User: The target is a SHOCT domain-containing protein.

Target sequence: MDTPTKQKIIDLRNEGVGYKRIATQLDVSINSVKSFCRSKGLTGNRTNWDAKQALEAAEVTQIKKSEMDYQLSKMMVDYLVSSGVISKREHKAAINRLLKVYEPIIGKLEAEHGK

Starting antibody Fv, each chain numbered sequentially: VH: EVQLVQSGAEVKKPGESLKISCKGSGYNFTYYYIGWVRQMPGKGLEWMGYISPYKSEARYSEKFKVQVTISADKSISTAYLQWSSLKASDTAMYYCARINRFPGLVNGFSVWGQGTLVTVSS VL: DIVMTQTPLSLSVTPGQPASISCRSSQSLVNSFGRNLLHWYLQKPGQSPQLLIYEASYEASGVPDRFSGSGSGTDFTLKISRVEAEDVGVYYCMQNLEAPFTFGQGTKVEIK

Predicted structure:
């Protein structure tokens, strides 16, 4: 393995990335990654990476779910006015209420976890 | 009630520095962006940039990137627009506005400050 | 940069008559959810701008029913069904699909 690849392995292990994922990302054998990491004492932190990835995925899922809930609710209110179930005045009130409810929910999630 | 209250009018000379403020109330300040908009005398509206007060990260229109600094102090719910060296061409009305952080939906600039008139003349 | 072009730039209206303002963008304003990120503002004389219409067609809270927005993609229209004295001012369209966010030139509406 060349020196740039070795440094990338060091960096990824210090971030907690598992051997299999490193091997895949850098297109090298997993045995070479394991052997290099053992020789450098970069063993033992794979669990922290997986937990961090799971938390980040859950946070992204929560933002996406909240955004989808808003869009679906908005589509339903649009359908109710187009079908004559509610008046234009009721539609305006409902749409603005949905926006008022979802703005701070998604704003908080996006501020704290968004990129 | 959601409000953005800006600092008072300023009369300055070319070369002087200036920092104007925009204080938000009635809502969670860090859940929204604050944008700045310039209106030169007798002219239309120009977007200057915005800031995420939570992260203290600003984005600028290329036109204004070198001319001004946008900052925020989230502990007092306040955003700032700042010049290190004013020019006569900076004479304008400056508005702050609240921008939704909602990435899949933006309702434009829903709440505006009252404006700060900046006059730069010798 | 997305260029926003308003027509007309000036409009003189008899009270009670309809008014219509056009806004055209240099590229589509449709986002990944199929929403048009085009908004309308009114700046009354001596006042800060106020939001009238968001996402092309939704009326903001507190806006009179005589205001309506329509259009999609690159062509948008603001209509006032019956212009009143309080409707005088400059109307702006604005996009925030992508930075830099850009405004139209403005349409000054006056009562004759």
């Amino acid at each position: 393995m060349d020196t740039p690849t070795k440094q990338k392995i060091i960096d990824l292990r210090n971030e907690g990335v598992g051997y299999k994922r490193i091997a895949t990302q850098l297109d090298v054998s997993i045995n070479s990654v394991k052997s290099f990491c053992r020789s450098k004492g970069l063993t033992g932190n794979r669990t922290n990476w997986d937990a961090k990835q799971a938390l980040e995925a859950a946070e992204v899922t929560q933002i996406k779910k909240s955004e989808m809930d808003y869009q679906l609710s908005k589509m339903m209110v649009d359908y109710l006015v187009s079908s004559g179930v509610i008046s234009k005045r009721e539609h305006k009130a409902a749409i603005n209420r949905l926006l008022k409810v979802y703005e701070p929910i998604i704003g908080k999630l996006e501020a704290e976890h968004g990129k | 009630e959601v409000q953005l209250v800006q600092s008072g009018a300023e009369v300055k000379k070319p070369g002087e520095s200036l920092k104007i403020s925009c204080k938000g109330s009635g809502y969670n300040f860090t859940y929204y962006y604050i944008g700045w908009v310039r209106q030169m005398p007798g002219k239309g509206l120009e977007w200057m940039g915005y800031i995420s007060p939570y992260k203290s990260e600003a984005r600028y229109s290329e036109k204004f990137k070198v001319q001004v600094t946008i900052s925020a102090d989230k502990s007092i719910s306040t955003a700032y627009l700042q010049w290190s060296s004013l020019k006569a061409s900076d004479t304008a009305m400056y508005y702050c506005a609240r921008i939704n952080r909602f990435p899949g939906l933006v309702n434009g600039f829903s709440v505006w400050g009252q404006g700060t008139l900046v006059t730069v003349s010798s | 940069d997305i260029v926003m072009t308003q027509t007309p730039l000036s409009l003189s209206v008899t009270p009670g008559q309809p008014a219509s303002i056009s806004c055209r963008s240099s590229q589509s304003l449709v986002n990944s959810f199929g929403r048009n990120l085009l908004h309308w503002y009114l700046q009354k004389p001596g006042q800060s701008p106020q939001l009238l219409i968001y996402e092309a067609s939704y009326e903001a809270s507190g806006v009179p029913d005589r205001f309506s927005g329509s259009g999609s993609g690159t062509d948008f229209t603001l209509k006032i069904s019956r212009v009143e004295a309080e409707d005088v001012g400059v109307y702006y369209c604005m996009q925030n699909l992508e930075a830099p966010f850009t405004f139209g030139q403005g349409t000054k509406v006056e009562i004759k």

Expert: All structures and binding effects described here are computed by a prediction model, not measured in a laboratory.

User: What does heavy F102Y do?

Expert: It underperforms the starting design in silico, so heavy Phe102 stays. This CDR-H3 ring rests against target Tyr70 and Ile106. An added hydroxyl may be unwelcome on that largely nonpolar patch, but the mutant cannot be placed reliably enough to tell.

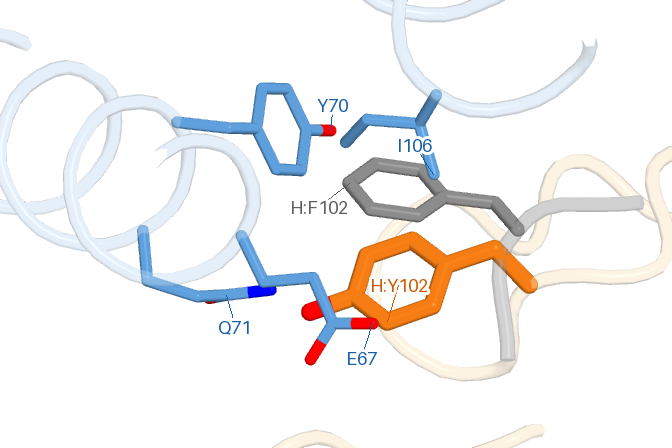
Heavy F102Y, with the old side chain in gray, the new one in orange, and target Glu67, Tyr70, Gln71 and Ile106 in blue. Only one of the repeated predictions is pictured each time, with dashes for its possible hydrogen bonds; the text counts only contacts that most of the models share.

User: How does heavy Y31Q fare?

Expert: This mutation is predicted to destabilize the complex greatly. Heavy Tyr31, in CDR-H1, lies across target Pro104, Gly107 and Lys108. Glycine leaves a flat spot on the helix that a broad ring probably covers better than glutamine can, though the mutant's own geometry is uncertain.

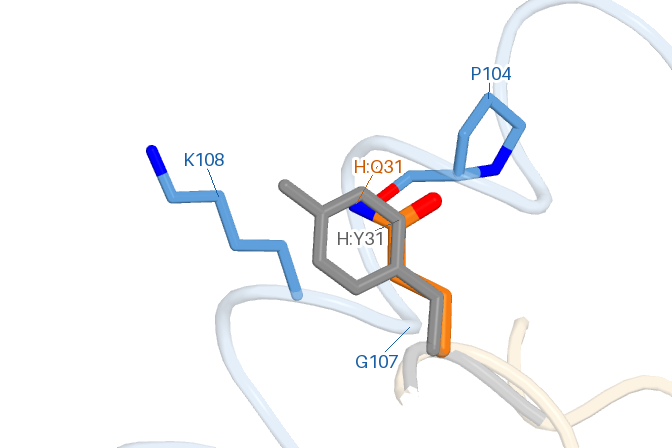
Heavy Y31Q, overlaid on the earlier design's pose, with target Pro104, Gly107 and Lys108.

User: What about light F33Y?

Expert: The mutant outperforms the starting design in silico and becomes the running best. The CDR-L1 ring trades contact with target Gln71 for contact with Glu67, while heavy Asn100 loses its hydrogen bond to target Glu103. Tyrosine may suit these polar surroundings better, but the contacts do not clearly explain the gain.

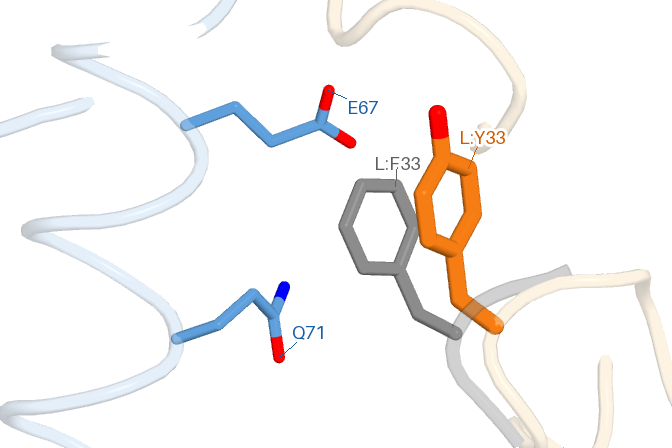
Light F33Y beside target Glu67 and Gln71.

User: And light E59N?

Expert: It underperforms the running best by a wide margin in silico. Light Glu59, in CDR-L2, lies against target Lys92 and forms a salt bridge with it, while its backbone hydrogen-bonds to target Asn96. The mutant has no dependable pose, but asparagine is shorter and neutral, so losing the charge pair is a likely cause.

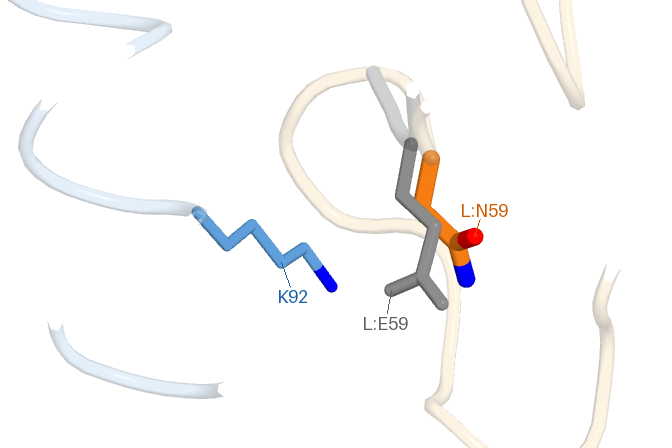
Light E59N with target Lys92.

User: What happens with heavy P103K?

Expert: Lysine is predicted to stabilize the complex, and it joins light Tyr33 in the running best. The CDR-H3 proline only grazes target Glu67, Ile106 and Glu110. Heavy Lys103 packs against Glu110 and makes a backbone hydrogen bond to Glu67. Light Tyr33 also gains contact with target Met68, and light Tyr54 with target Ile95. Replacing proline frees a backbone NH, which may explain the new bond, and a positive charge plausibly suits the acidic neighborhood.

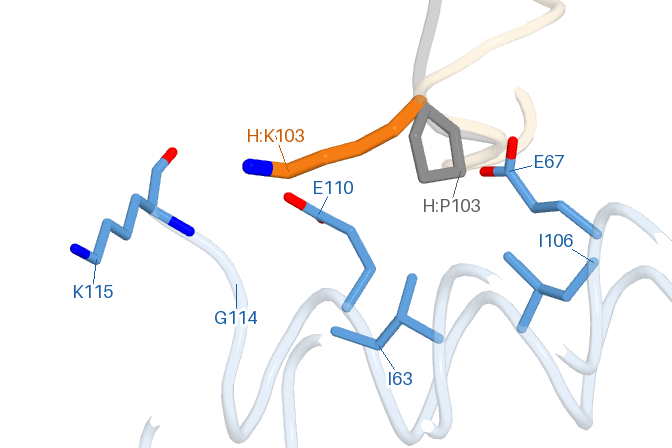
Heavy P103K among target Glu67, Ile106 and Glu110.

User: How does light Y54T compare?

Expert: In silico, it underperforms severely. Although light Tyr54 is a framework residue, it covers target Ile95 and Leu99 and hydrogen-bonds to Asn96. Threonine keeps a hydroxyl but is probably too short for either job; its actual placement is unresolved.

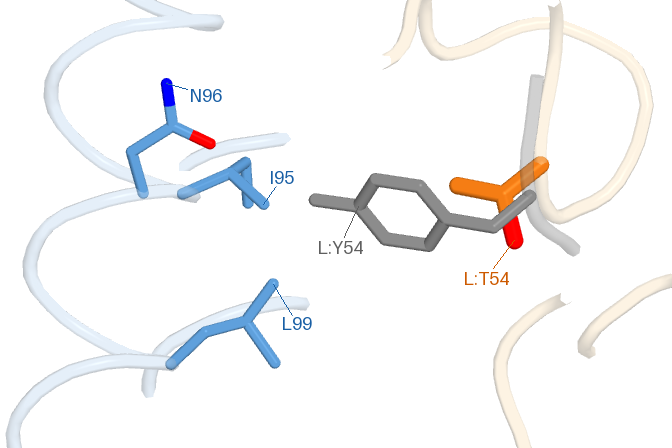
Light Y54T facing target Ile95, Asn96 and Leu99.

User: What is the prediction for heavy Y31R?

Expert: Arginine is predicted to destabilize the complex sharply. The model cannot settle on a pose, so the new contacts are unknown. A flexible, charged side chain may be a poor substitute for the ring over target Pro104, Gly107 and Lys108.

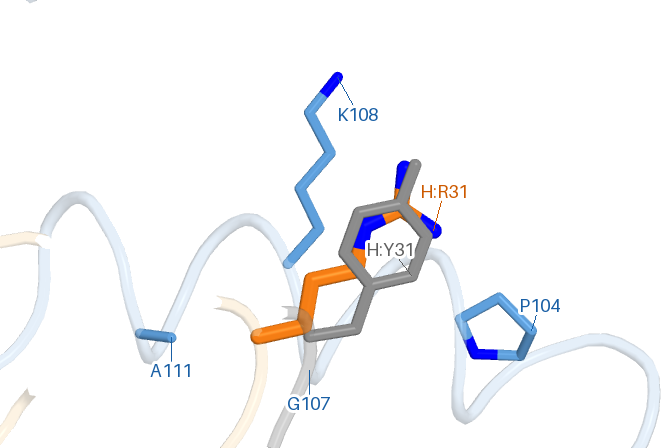
Heavy Y31R with target Pro104, Gly107, Lys108 and Ala111.

User: And heavy K103G?

Expert: This mutant falls far short of the running best in silico, so lysine stays. The backbone hydrogen bond switches from target Glu67 to Glu110, and the packing against Glu110 disappears. Heavy Tyr33 also loses a hydrogen bond to target Glu110, heavy Phe102 leaves target Leu99, and light Tyr33 leaves target Met68. Glycine's flexibility may let the loop drift and unsettle its neighbors.

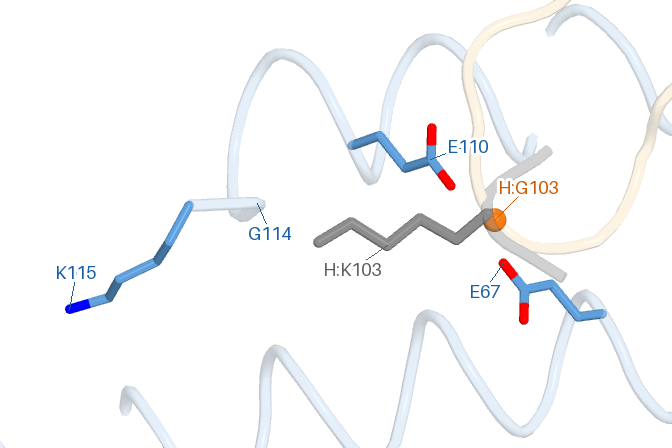
Heavy K103G near target Glu67, Glu110, Gly114 and Lys115.

User: What does heavy R101W change?

Expert: A large destabilization of the complex is predicted. Heavy Arg101, in CDR-H3, runs along target Gly107, Glu110 and Ala111, forming a salt bridge with Glu110. Tryptophan merely brushes that glutamate. Heavy Phe102 gains contact with target Glu110 but loses target Leu99 and Tyr102, and heavy Tyr33 loses its bond to Glu110. The bulky ring seems to displace the surrounding loop.

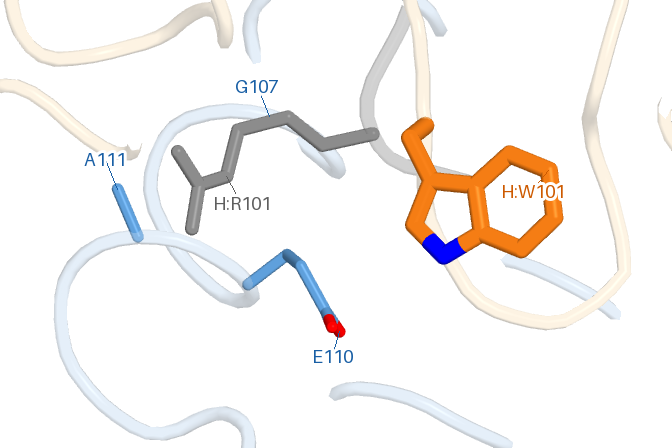
Heavy R101W beside target Gly107, Glu110 and Ala111.

User: How about light R35N?

Expert: It outperforms the running best in silico and is carried forward with light Tyr33 and heavy Lys103. Light Arg35, in CDR-L1, hydrogen-bonds to target Gln71 and pairs with Asp78, but also presses against the positively charged target Lys74. Asparagine keeps only the Gln71 bond, and heavy Lys103 stops packing against target Glu110. Relief from charge repulsion apparently outweighs the lost contacts, salt bridge included.

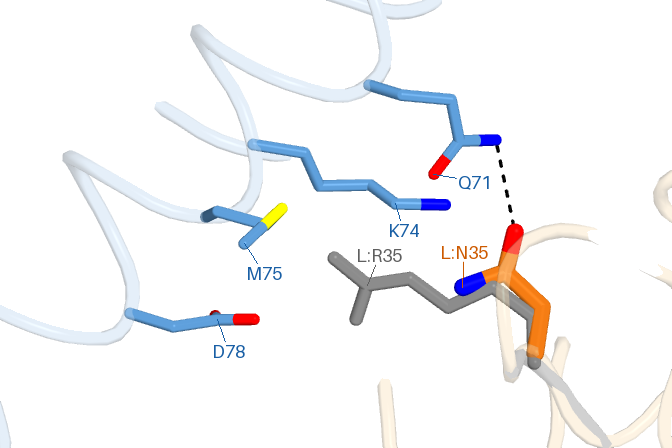
Light R35N with target Gln71, Lys74, Met75 and Asp78.

User: Where does light Y54K stand?

Expert: The mutant underperforms in silico, and tyrosine is retained. Lysine preserves the hydrogen bond to target Asn96 and the contact with Leu99, but misses Ile95. It seems to have the reach for this site without the ring's breadth.

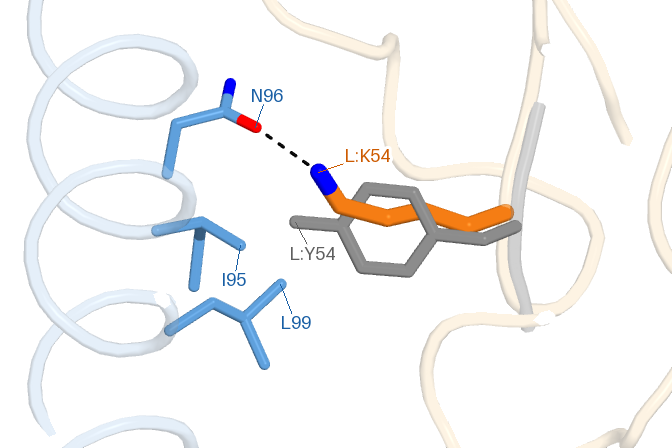
Light Y54K alongside target Ile95, Asn96 and Leu99.

User: What comes of heavy N107I?

Expert: Predicted stability is essentially unchanged, so the running best keeps asparagine. Either side chain at this CDR-H3 position touches target Leu99, and the more hydrophobic one finds no additional partner.

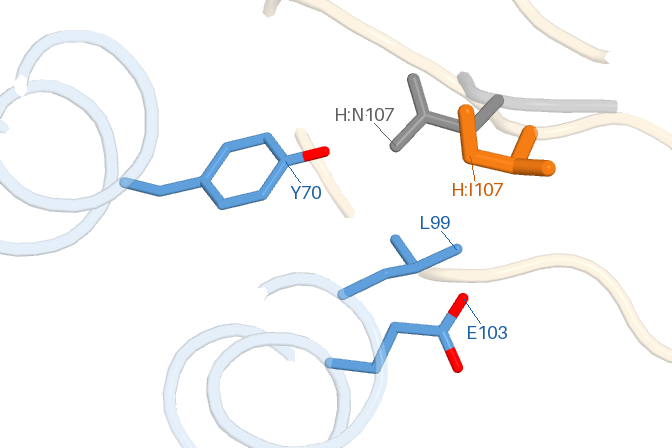
Heavy N107I with target Tyr70, Leu99 and Glu103.

User: And heavy N100Q?

Expert: It performs about level with the running best in silico and is not kept. In the current background, heavy Asn100 in CDR-H3 touches target Glu103 and hydrogen-bonds to it, and the longer amide does the same. Heavy Lys103 loses its backbone bond to target Glu67 at no evident cost, so that bond alone may not explain lysine's benefit.

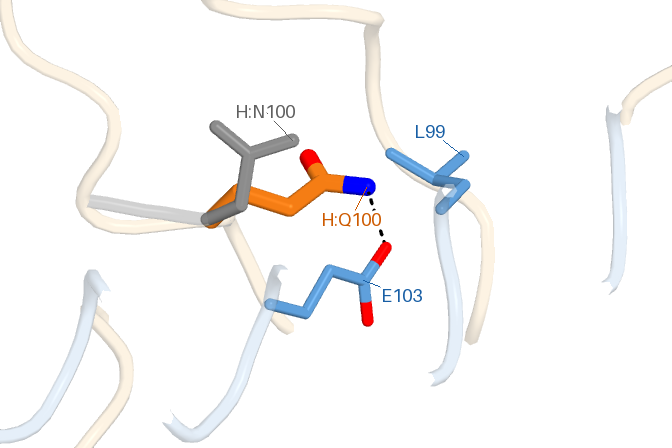
Heavy N100Q near target Leu99 and Glu103.

User: What effect does heavy K103R have?

Expert: It is predicted neither to stabilize nor to destabilize the complex appreciably, and lysine stays. Arginine retains the backbone bond to target Glu67 but approaches the like charge of target Lys64, while light Ser61 gains contact with target Asn96. These changes may offset each other.

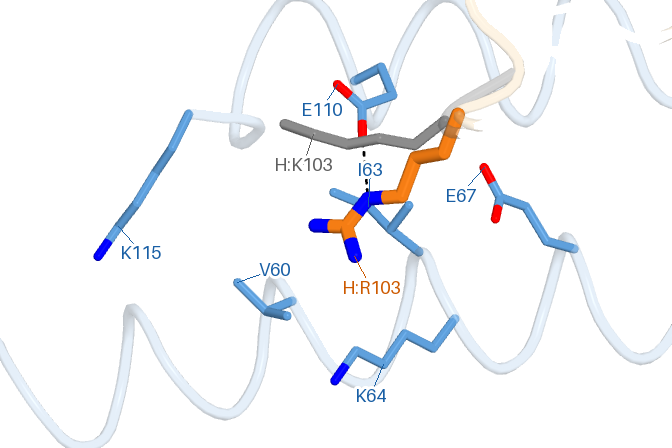
Heavy K103R among target Lys64, Glu67 and Glu110.

User: How does heavy Y31E turn out?

Expert: Glutamate underperforms heavily in silico. It still touches target Gly107 and Lys108 but gives up Pro104. Heavy Tyr54 loses target Glu112, and heavy Phe102 exchanges target Tyr102 and Glu103 for Glu67. Heavy Leu105 reaches target Leu99 and light Asp65 pairs with target Arg89, without making up the difference. A charge complementary to Lys108 appears to be no replacement for the ring.

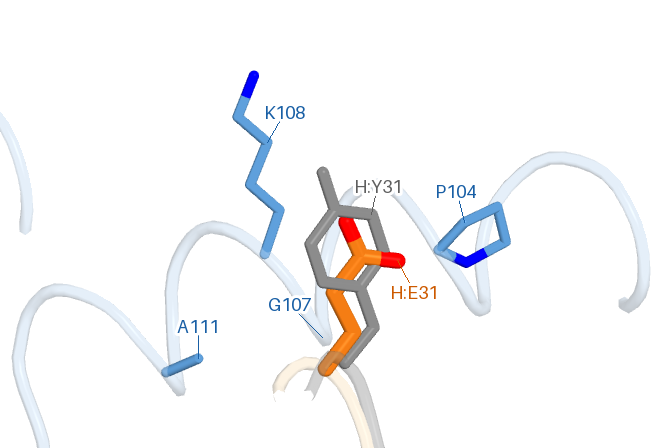
Heavy Y31E over target Pro104, Gly107, Lys108 and Ala111.

User: What about heavy Y31R, now with light Asn35 present?

Expert: Again it is predicted to destabilize the complex greatly. Of tyrosine's partners, arginine keeps only target Lys108, bringing two positive charges together. Heavy Tyr32 loses its hydrogen bond to target Glu103, and heavy Arg101 loses target Gly107 and the Glu110 salt bridge. Heavy Gly104 gains a backbone bond to target Gln71, and heavy Leu105 meets target Leu99 and Tyr102. Repulsion may contribute, but since neutral and acidic replacements also fare badly, the missing ring is the likelier common cause.

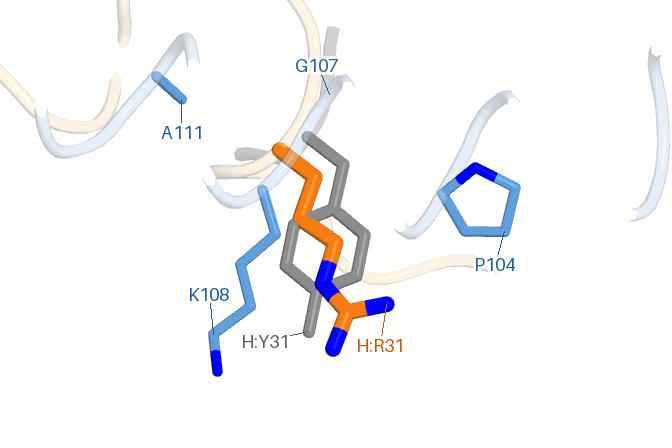
Heavy Y31R beside target Pro104, Gly107, Lys108 and Ala111.

User: And heavy R101N?

Expert: In silico it roughly matches the running best, which keeps arginine. Asparagine makes no consistent target contact, giving up Gly107, Ala111 and the Glu110 salt bridge. Heavy Phe102 shifts from target Tyr70 and Tyr102 onto Gly107 and Glu110, heavy Gly104 gains a backbone bond to target Gln71, and heavy Asn100 stops packing against target Glu103. This rearrangement may compensate, suggesting that tryptophan's problem is bulk more than lost charge.

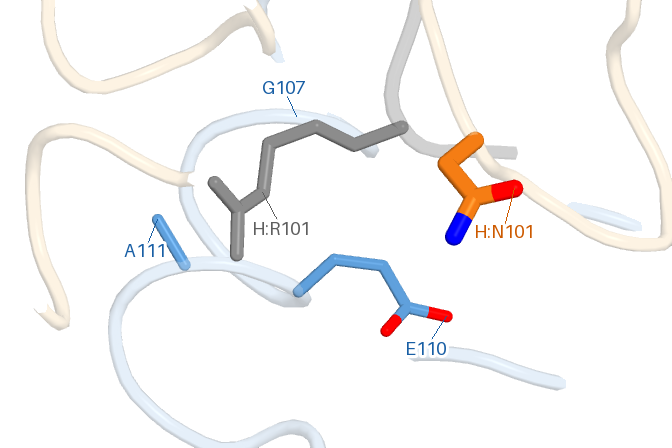
Heavy R101N with target Gly107, Glu110 and Ala111.

User: Which design is best overall?

Expert: The one combining light F33Y, heavy P103K and light R35N. It far outperforms the starting design in silico, and its interface is predicted with confidence.

Its sequence: VH: EVQLVQSGAEVKKPGESLKISCKGSGYNFTYYYIGWVRQMPGKGLEWMGYISPYKSEARYSEKFKVQVTISADKSISTAYLQWSSLKASDTAMYYCARINRFKGLVNGFSVWGQGTLVTVSS VL: DIVMTQTPLSLSVTPGQPASISCRSSQSLVNSYGNNLLHWYLQKPGQSPQLLIYEASYEASGVPDRFSGSGSGTDFTLKISRVEAEDVGVYYCMQNLEAPFTFGQGTKVEIK

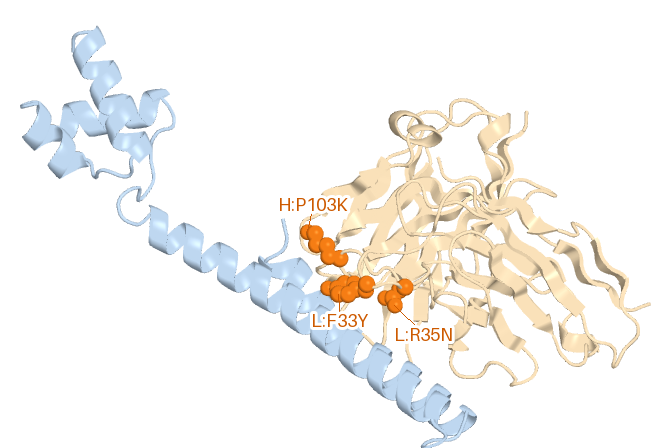
The whole final complex, with the target in pale blue, the binder in pale orange and the side chains that differ from the start as orange spheres.

User: What does this target want from a binder?

Expert: The predictions favor aromatic rings on its helical surfaces: heavy Tyr31 over target Pro104, Gly107 and Lys108, light Tyr54 across target Ile95, Asn96 and Leu99, and heavy Phe102, without a hydroxyl, against the patch around target Tyr70 and Ile106.

Around these rings, they favor polar side chains matched to local charge. That means acidic light Glu59 opposite target Lys92, neutral light Asn35 bonded to target Gln71, and tyrosine over phenylalanine at light position 33, which also touches Gln71 in the best design. Heavy position 103, near target Glu67, does equally well with lysine or arginine. There is latitude elsewhere in CDR-H3, where heavy positions 100, 101 and 107 individually tolerate glutamine, asparagine and isoleucine, respectively.

The predictions argue against removing the rings of heavy Tyr31 or light Tyr54, swapping light Glu59 for a short neutral amide, and placing glycine at heavy 103 or tryptophan at heavy 101. They also suggest keeping positive charge away from target Lys74, even at the price of a salt bridge.